# Reading side-chain swaps in a nanobody against a Streptomyces PqqD family protein

The target is a PqqD family protein from Streptomyces, possibly a single domain of it: MTYRLADGVTVAETDGGTVILDLRTGAYRLLNESGAAVLRHLTEHGAQGDAPARAIAELSARHPEAADAIPGDVHLVVRALLEAKVVERS

The starting binder is a nanobody, numbered sequentially along its chain: QVQLVESGGGLAQAGGSLRLSCAASGRTSSRLRMAWFRQPPGKEREFVAAGGSDLLGTYYADSVKGRFTISRDNAKNTVYLQMNSLKPEDTAVYYCAALVVSDDDPSDYFTYWGQGTQVTVSS

A model of the two together, with the target as the first chain:
């Protein structure tokens, strides 16, 4: 499954984390480092494999103590980003 | 399989509060993740809130952020949705959802749905 950042949504890196600004609504969202990794994999061009699977693999390698929980958490974040129209399936 | 039972819906006045509960039973595990969705009259089901781990945090739809709070009692396998500052546009059937990730493929999962609980907010 491939994804892309929705039109009118922009992403900025700050000292406090990754910020999603929805220009359509003016809404402001802060992602922690792990949530930002999920977003990055969803919007990365040319990458091989399924984007949620890549995010799961990276986060599980960085956080082995949470590996059992990470797949479910990543799928919920992806669902939340789709429903907020931050990302779209492509 | 997982069974989900929602409770706590009903009628509220604008500005009021309600607290929804969803109890999970059956095949439950650390891989079970729970969320709230809602279906307003004549509209498609939409995401409301999801409780993640400490690693990924908690997520809310923009329309409810700051007013609704999701929480979990792990000992009871129960999630809650505290709904404050209710508005007429919050009127919907609220569904609890549980995601169960495939043992064989972590990119594959099933979604189980409760029967839903009606929330009606009058002006």
């Amino acid at each position: 499954m491939t994804y892309r950042l929705a039109d009118g949504v922009t992403v900025a890196e700050t000292d406090g984390g990754t910020v999603i600004l929805d220009l359509r609504t003016g809404a402001y969202r802060l992602l922690n480092e792990s949530g930002a990794a999920v977003l990055r994999h969803l919007t990365e061009h040319g990458a091989q494999g399924d984007a949620p699977a890549r995010a799961i693999a990276e986060l599980s390698a960085r956080h082995p103590e949470a590996a059992d929980a990470i797949p479910g958490d990543v799928h919920l974040v992806v669902r939340a980003l789709l429903e907020a129209k931050v990302v779209e399936r492509s | 399989q997982v069974q989900l039972v929602e409770s706590g819906g009903g009628l509220a006045q604008a500005g009021g509060s309600l607290r929804l509960s969803c109890a999970a039973s059956g095949r439950t595990s650390s891989r079970l993740r729970m969320a709230w969705f809602r279906q307003p009259p004549g509209k498609e089901r939409e995401f409301v809130a999801a409780g993640g781990s400490d690693l990924l945090g908690t997520y809310y739809a923009d329309s409810v952020k700051g007013r609704f709070t999701i929480s979990r009692d792990n000992a009871k396998n129960t999630v809650y949705l505290q709904m404050n500052s209710l508005k007429p546009e919050d009127t919907a059937v609220y569904y609890c959802a549980a995601l169960v990730v495939s043992d064989d493929d972590p990119s594959d999962y099933f979604t189980y749905w409760g029967q839903g609980t009606q929330v009606t907010v009058s002006s």

All structures and effects on binding here are a prediction model's presumably reasonable guesses, not measurements.

## Step 1: Y59T

The binder's Tyr59, in CDR2, has no assignable contacts, because the starting design cannot be placed reliably on the target. What happens when threonine replaces it?

The swap scores below the starting design, which remains the incumbent, meaning the best so far. The variant's position is also uncertain, so contacts offer no explanation.

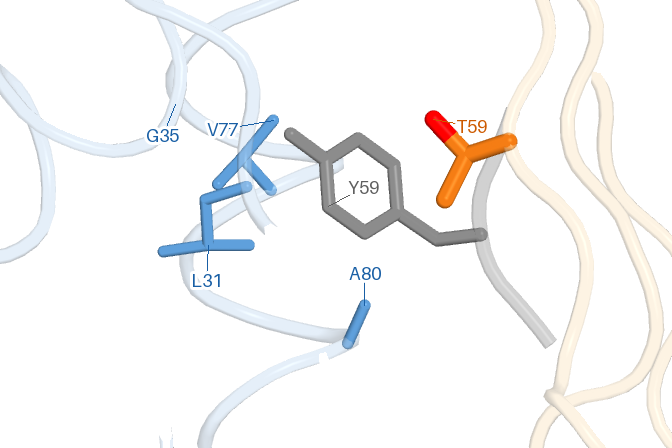
Y59T near the target's Leu31, Val77 and Ala80, with the old side chain gray, the new one orange and target residues blue. These views use one predicted model apiece and draw its polar contacts as dashes; the text counts only contacts that most of the models share.

## Step 2: T111Y

The binder's Thr111, in CDR3, likewise has no known partners. How does a large aromatic side chain fare here?

Tyrosine is predicted to be advantageous and joins the incumbent. It only grazes the target's Leu76 and Arg79. Its longer reach may help, though such light contact is thin evidence.

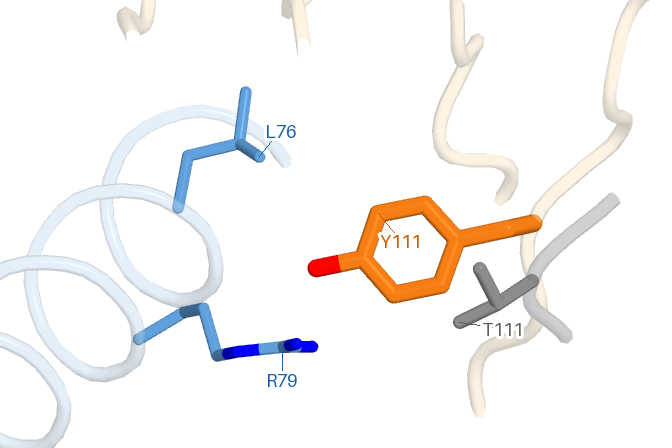
T111Y beside the target's Leu76 and Arg79.

## Step 3: Y111S

The binder's new Tyr111, brushing the target's Leu76 and Arg79, now becomes serine. Does the size of this residue matter?

The calculation strongly disfavors serine, so tyrosine stays. The binder again lacks a dependable placement. With both small hydroxyl residues trailing tyrosine, the ring probably helps settle the pose.

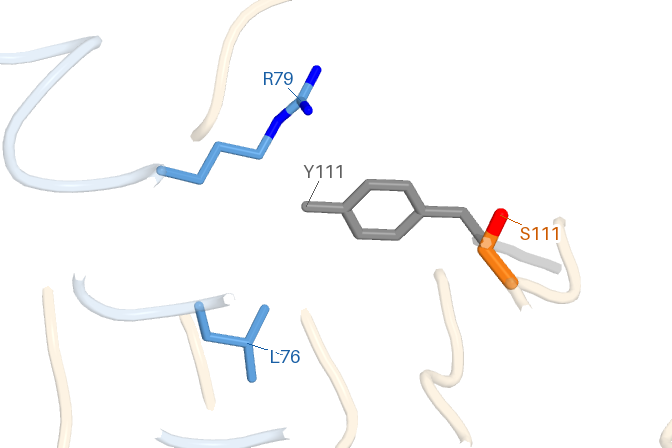
Y111S with the target's Leu76 and Arg79.

## Step 4: G52L

The binder's Gly52, in CDR2, makes no consistent contact with the target. What does adding a leucine side chain do?

It is predicted to stabilize the complex greatly and is carried forward. Leu52 rests against the target's helical Asp73 and Leu76. In CDR1, Ser30 gains a hydrogen bond to the target's Asp68, while Arg33 and Ala35 meet the target's Ala69 and Leu76, respectively. Leucine likely fills a gap and helps seat both loops along the helix.

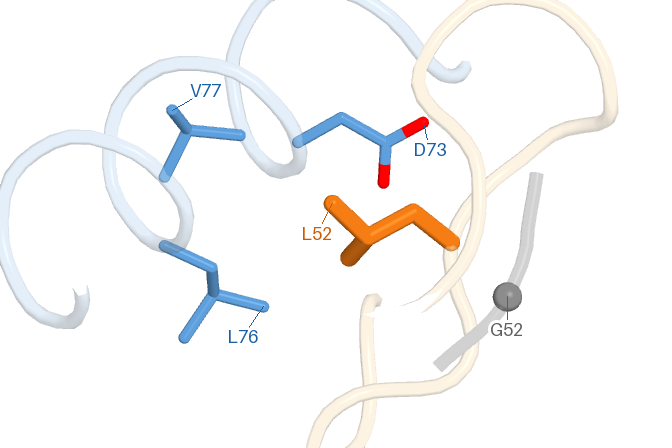
G52L beside the target's Asp73, Leu76 and Val77.

## Step 5: S53N

The binder's Ser53, in CDR2, hydrogen-bonds to the target's Asp73 through both backbone and side chain. How does asparagine compare?

It scores below the incumbent and is dropped. Asn53 still bonds to Asp73, but the backbone bond disappears, and a new salt bridge from the binder's Arg31 to the target's Asp68 does not compensate. The amide may fit the local geometry less well.

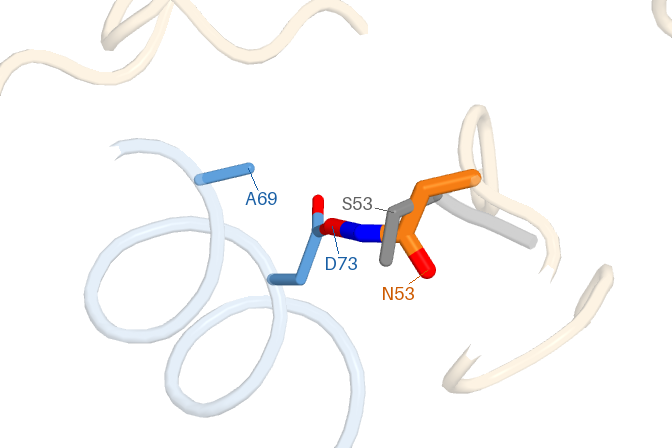
S53N with the target's Ala69 and Asp73.

## Step 6: L99Q

The binder's Leu99, in CDR3, lies against the target's Gly72, His75 and Leu76. What if it becomes glutamine, similar in size but polar?

The swap is predicted to be severely damaging, and leucine stays. Gln99 hydrogen-bonds to the Gly72 backbone and still touches Leu76, but leaves His75. Amid other rearrangements, the binder's Ala35 loses the target's Leu76, and its Ser107 loses the target's Asp50. This patch probably prefers a nonpolar partner, since burying an amide means stripping away its water.

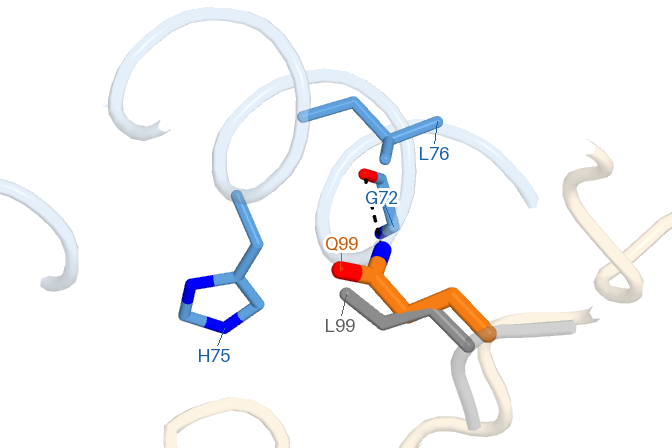
L99Q against the target's Gly72, His75 and Leu76.

## Step 7: R33W

The binder's Arg33, in CDR1, lies along the target's Ala69, Gly72 and Asp73, forming a salt bridge with that aspartate. What would tryptophan do here?

It is predicted to destabilize the complex heavily and is discarded. Trp33 finds no lasting partner and the pose moves. The binder's Ser30 and Arg31 let go of the target's Asp68, and its Ala35 leaves the target's Leu76. A rigid, neutral ring apparently cannot replace a flexible chain ending in a positive charge.

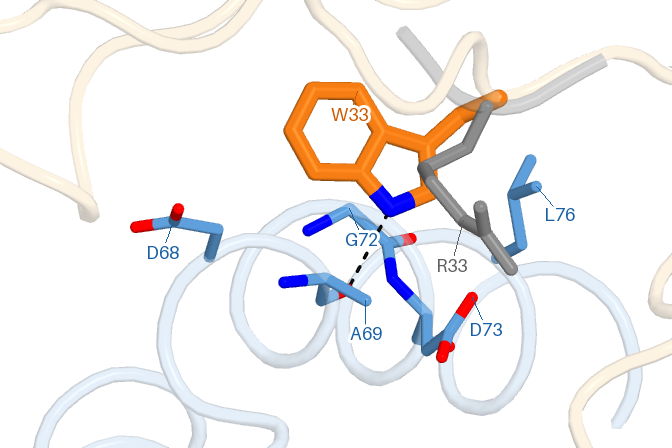
R33W near the target's Asp68, Ala69, Gly72, Asp73 and Leu76.

## Step 8: L52P and L99R

The binder's Leu52 touches the target's Asp73 and Leu76, while its Leu99 covers the target's Gly72, His75 and Leu76. What follows when they become proline and arginine, respectively?

The pair scores far below the incumbent, and both leucines stay. The model can no longer place the binder with confidence. Proline may distort CDR2, and arginine may bring charge to a nonpolar patch, but their effects cannot be separated.

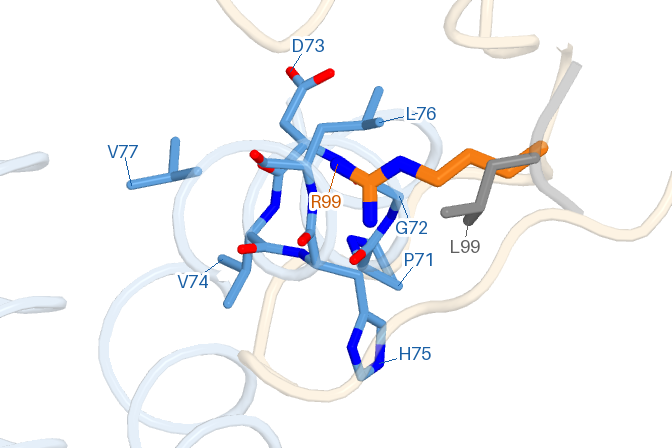
L99R overlaid on the incumbent's pose, with the target's Pro71 through Val77.

## Step 9: D54P and L99I

The binder's Asp54, in CDR2, just brushes the target's Asn32, and its Leu99 still sits on the target's Gly72, His75 and Leu76. How do proline at 54 and isoleucine at 99 fare together?

The calculation favors the pair, and both enter the incumbent. Pro54 has no regular contact, Ile99 keeps leucine's partners, and the binder's Val101 now reaches the target's His75. Proline might stiffen its loop, or isoleucine might fit more snugly, but neither can be credited alone.

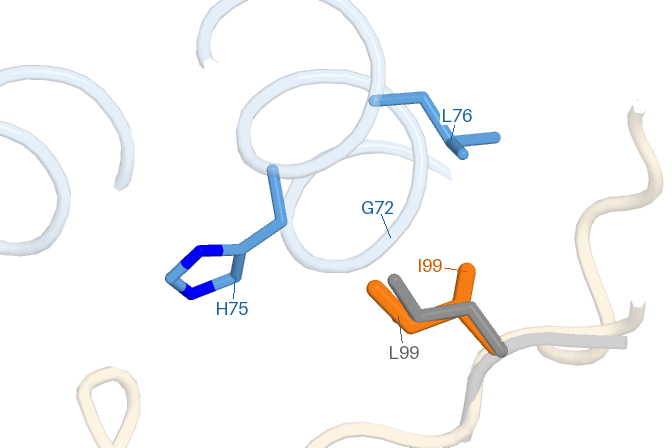
L99I against the target's Gly72, His75 and Leu76.

## Step 10: S53T and L56H

The binder's Ser53 touches and hydrogen-bonds to the target's Asp73. Its CDR2 neighbor Leu56 nestles among the target's Ser34, Asp73, Val74 and Val77. What comes of threonine at 53 with histidine at 56?

Together they are predicted to be very damaging, and neither is kept. Thr53 preserves serine's contacts, while His56 loses Val74. The binder's Leu55 gains a backbone hydrogen bond to the target's Ser34. A polar ring among valines is a plausible cause, although threonine could also contribute.

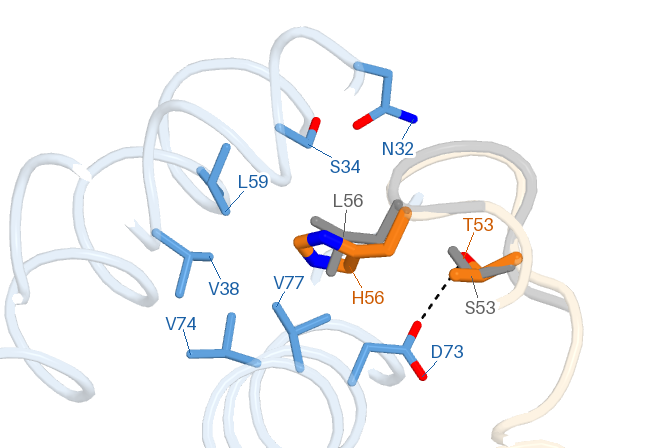
L56H and S53T with the target's Ser34, Asp73, Val74 and Val77.

## Step 11: S107N

The binder's Ser107, in CDR3, touches the target's loop residue Asp50 and hydrogen-bonds to it. What does asparagine do in this setting?

It is predicted to be tolerated, with no clear gain, so serine stays. Asn107 keeps both interactions, suggesting that either small hydrogen-bond donor can serve this carboxylate.

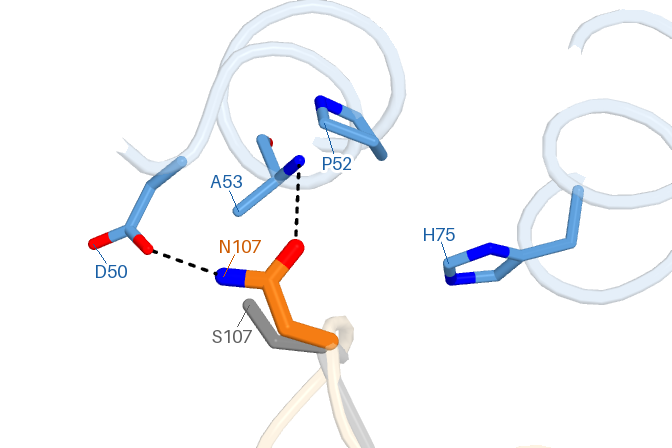
S107N near the target's Asp50, Ala53 and His75.

## Step 12: L56F

The binder's Leu56 occupies the site lined by the target's Ser34, Asp73, Val74 and Val77. How is the larger phenylalanine received?

It scores about level with the incumbent, which keeps leucine. Phe56 retains those partners and also reaches the target's Gly35, Val38 and Leu59, but the binder's Ser30 loses its bond to the target's Asp68. The site seems to have room for a nonpolar ring, with the extra contact perhaps offset by that loss.

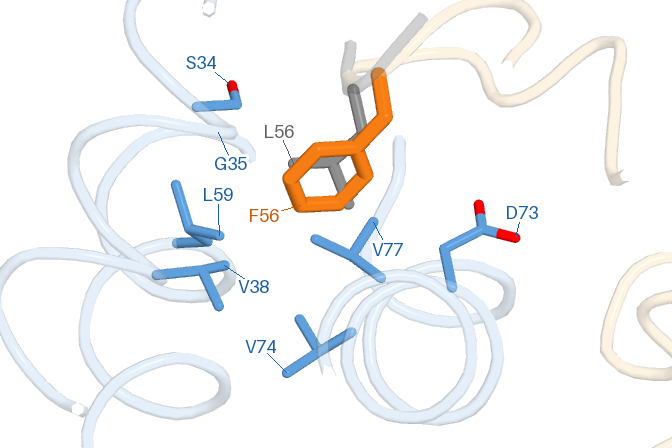
L56F among the target's Ser34, Gly35, Val38, Leu59, Val74 and Val77.

## Step 13: R33H and P106Y

The binder's Arg33 contacts the target's Ala69 and Gly72 and pairs with Asp73. Its Pro106, in CDR3, leans on the target's Ala53 and Ile56, with a backbone hydrogen bond to His75. What happens with histidine at 33 and tyrosine at 106?

The combination is strongly disfavored by the calculation and set aside. Tyr106 keeps proline's contacts and adds the target's Pro71. His33 offers Asp73 only a hydrogen bond, and the binder's Ser30 and Arg31 detach from the target's Asp68. The echo of R33W suggests that the missing charge matters, but tyrosine may share the blame.

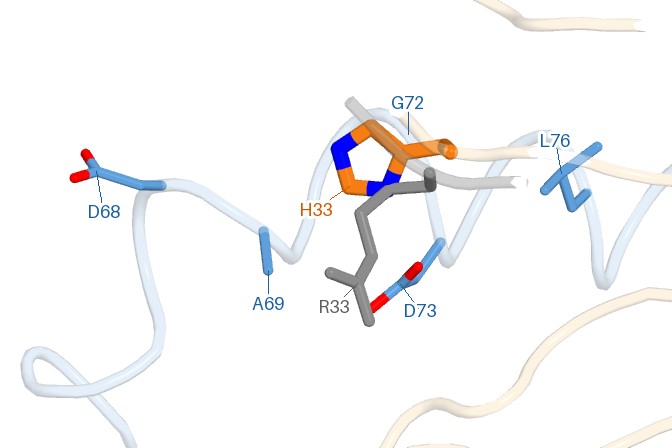
R33H near the target's Asp68, Ala69, Gly72 and Asp73.

## Step 14: L55G

The binder's Leu55, in CDR2, sits against the target's Ser34, His63 and Ile70, and its backbone hydrogen-bonds to the target's Asn32. What does removing its side chain do?

Glycine is predicted to destabilize the complex, so leucine remains. Gly55 only skims the target's Glu33 and His63. Some contacts appear elsewhere, but the binder's Leu56 slips off the target's Val74 and Val77, and Ser30's bond to the target's Asp68 breaks. Leu55 probably both covers the surface and positions its neighbor.

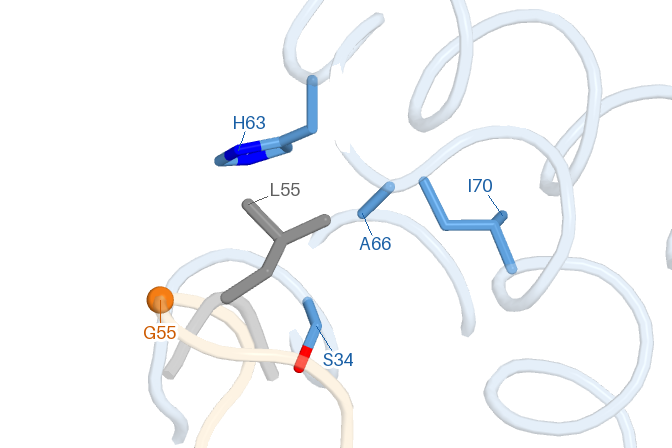
L55G with the target's Ser34, His63, Ala66 and Ile70.

## Step 15: S107I

The binder's Ser107 still touches and hydrogen-bonds to the target's Asp50. How does isoleucine perform there?

It scores far below the incumbent and is rejected. Ile107 contacts the target's Asp50 and Ala53 without a hydrogen bond, and the binder's Ser30 again releases the target's Asp68. Since asparagine was tolerated, the likely problem is crowding a carboxylate with a side chain that cannot bond to it.

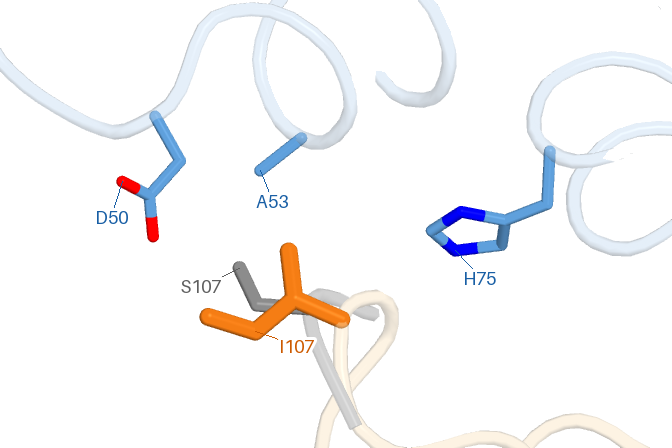
S107I near the target's Asp50, Ala53 and His75.

## Step 16: S53Y

The binder's Ser53 rests on the target's Asp73 and hydrogen-bonds to it. What is the effect of tyrosine here?

The calculation favors it, and it becomes part of the incumbent. Tyr53 gives up the hydrogen bond and only grazes Asp73. The binder's Leu52 regains contact with the target's Asp73 and Leu76, while its Ala50 leaves Leu76. The loop may settle differently, but tyrosine's own contacts do not explain the gain.

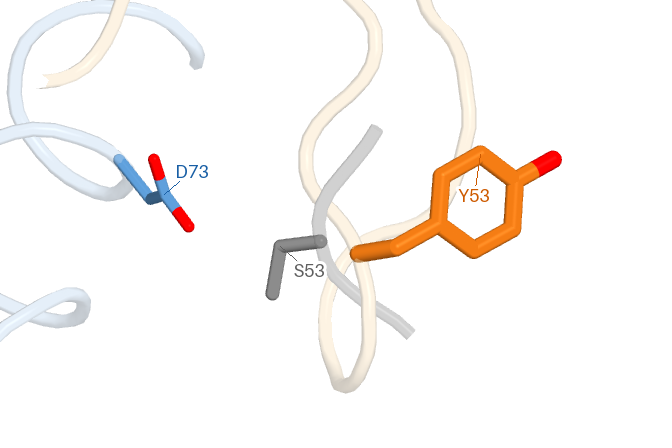
S53Y beside the target's Asp73.

## The resulting design

The best design overall carries G52L, S53Y, D54P, L99I and T111Y. It scores far above the start and has a confidently predicted interface.

Its sequence is: QVQLVESGGGLAQAGGSLRLSCAASGRTSSRLRMAWFRQPPGKEREFVAAGLYPLLGTYYADSVKGRFTISRDNAKNTVYLQMNSLKPEDTAVYYCAAIVVSDDDPSDYFYYWGQGTQVTVSS

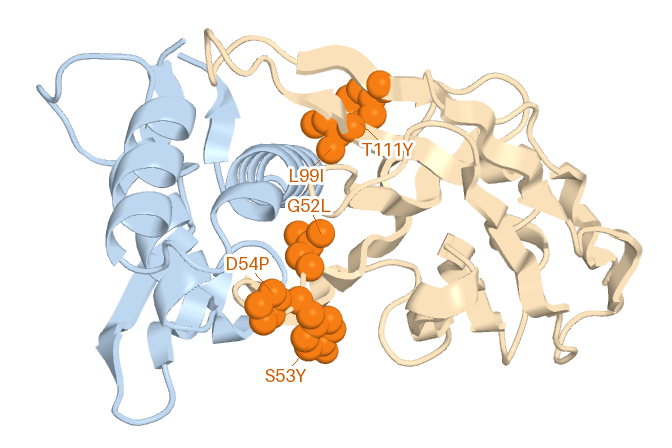
The whole final complex, with the target pale blue, the binder pale orange and side chains that differ from the start as orange spheres.

## What this target wants from a binder

The predictions favor nonpolar cover along the target's helical stretch from Asp68 to Glu83. On the binder, that means leucine at 52, isoleucine or leucine at 99, leucine at 55, and leucine or phenylalanine at 56. The binder's Tyr59 and framework residues Phe37 and Phe47 extend this cover in the final model. Tyrosine is also favored at binder positions 53 and 111, for less evident reasons.

The target's aspartates appear to want polar partners: the binder's Arg33 for Asp73, its Ser30 and Arg31 for Asp68, and serine or asparagine at binder position 107 for Asp50.

The calculations argue against a polar residue at 99, tryptophan at 33, glycine at 55, isoleucine at 107, asparagine at 53, threonine at 59 and small hydroxyl residues at 111. An added local contact counts for little in these predictions when it comes with losses elsewhere on the interface.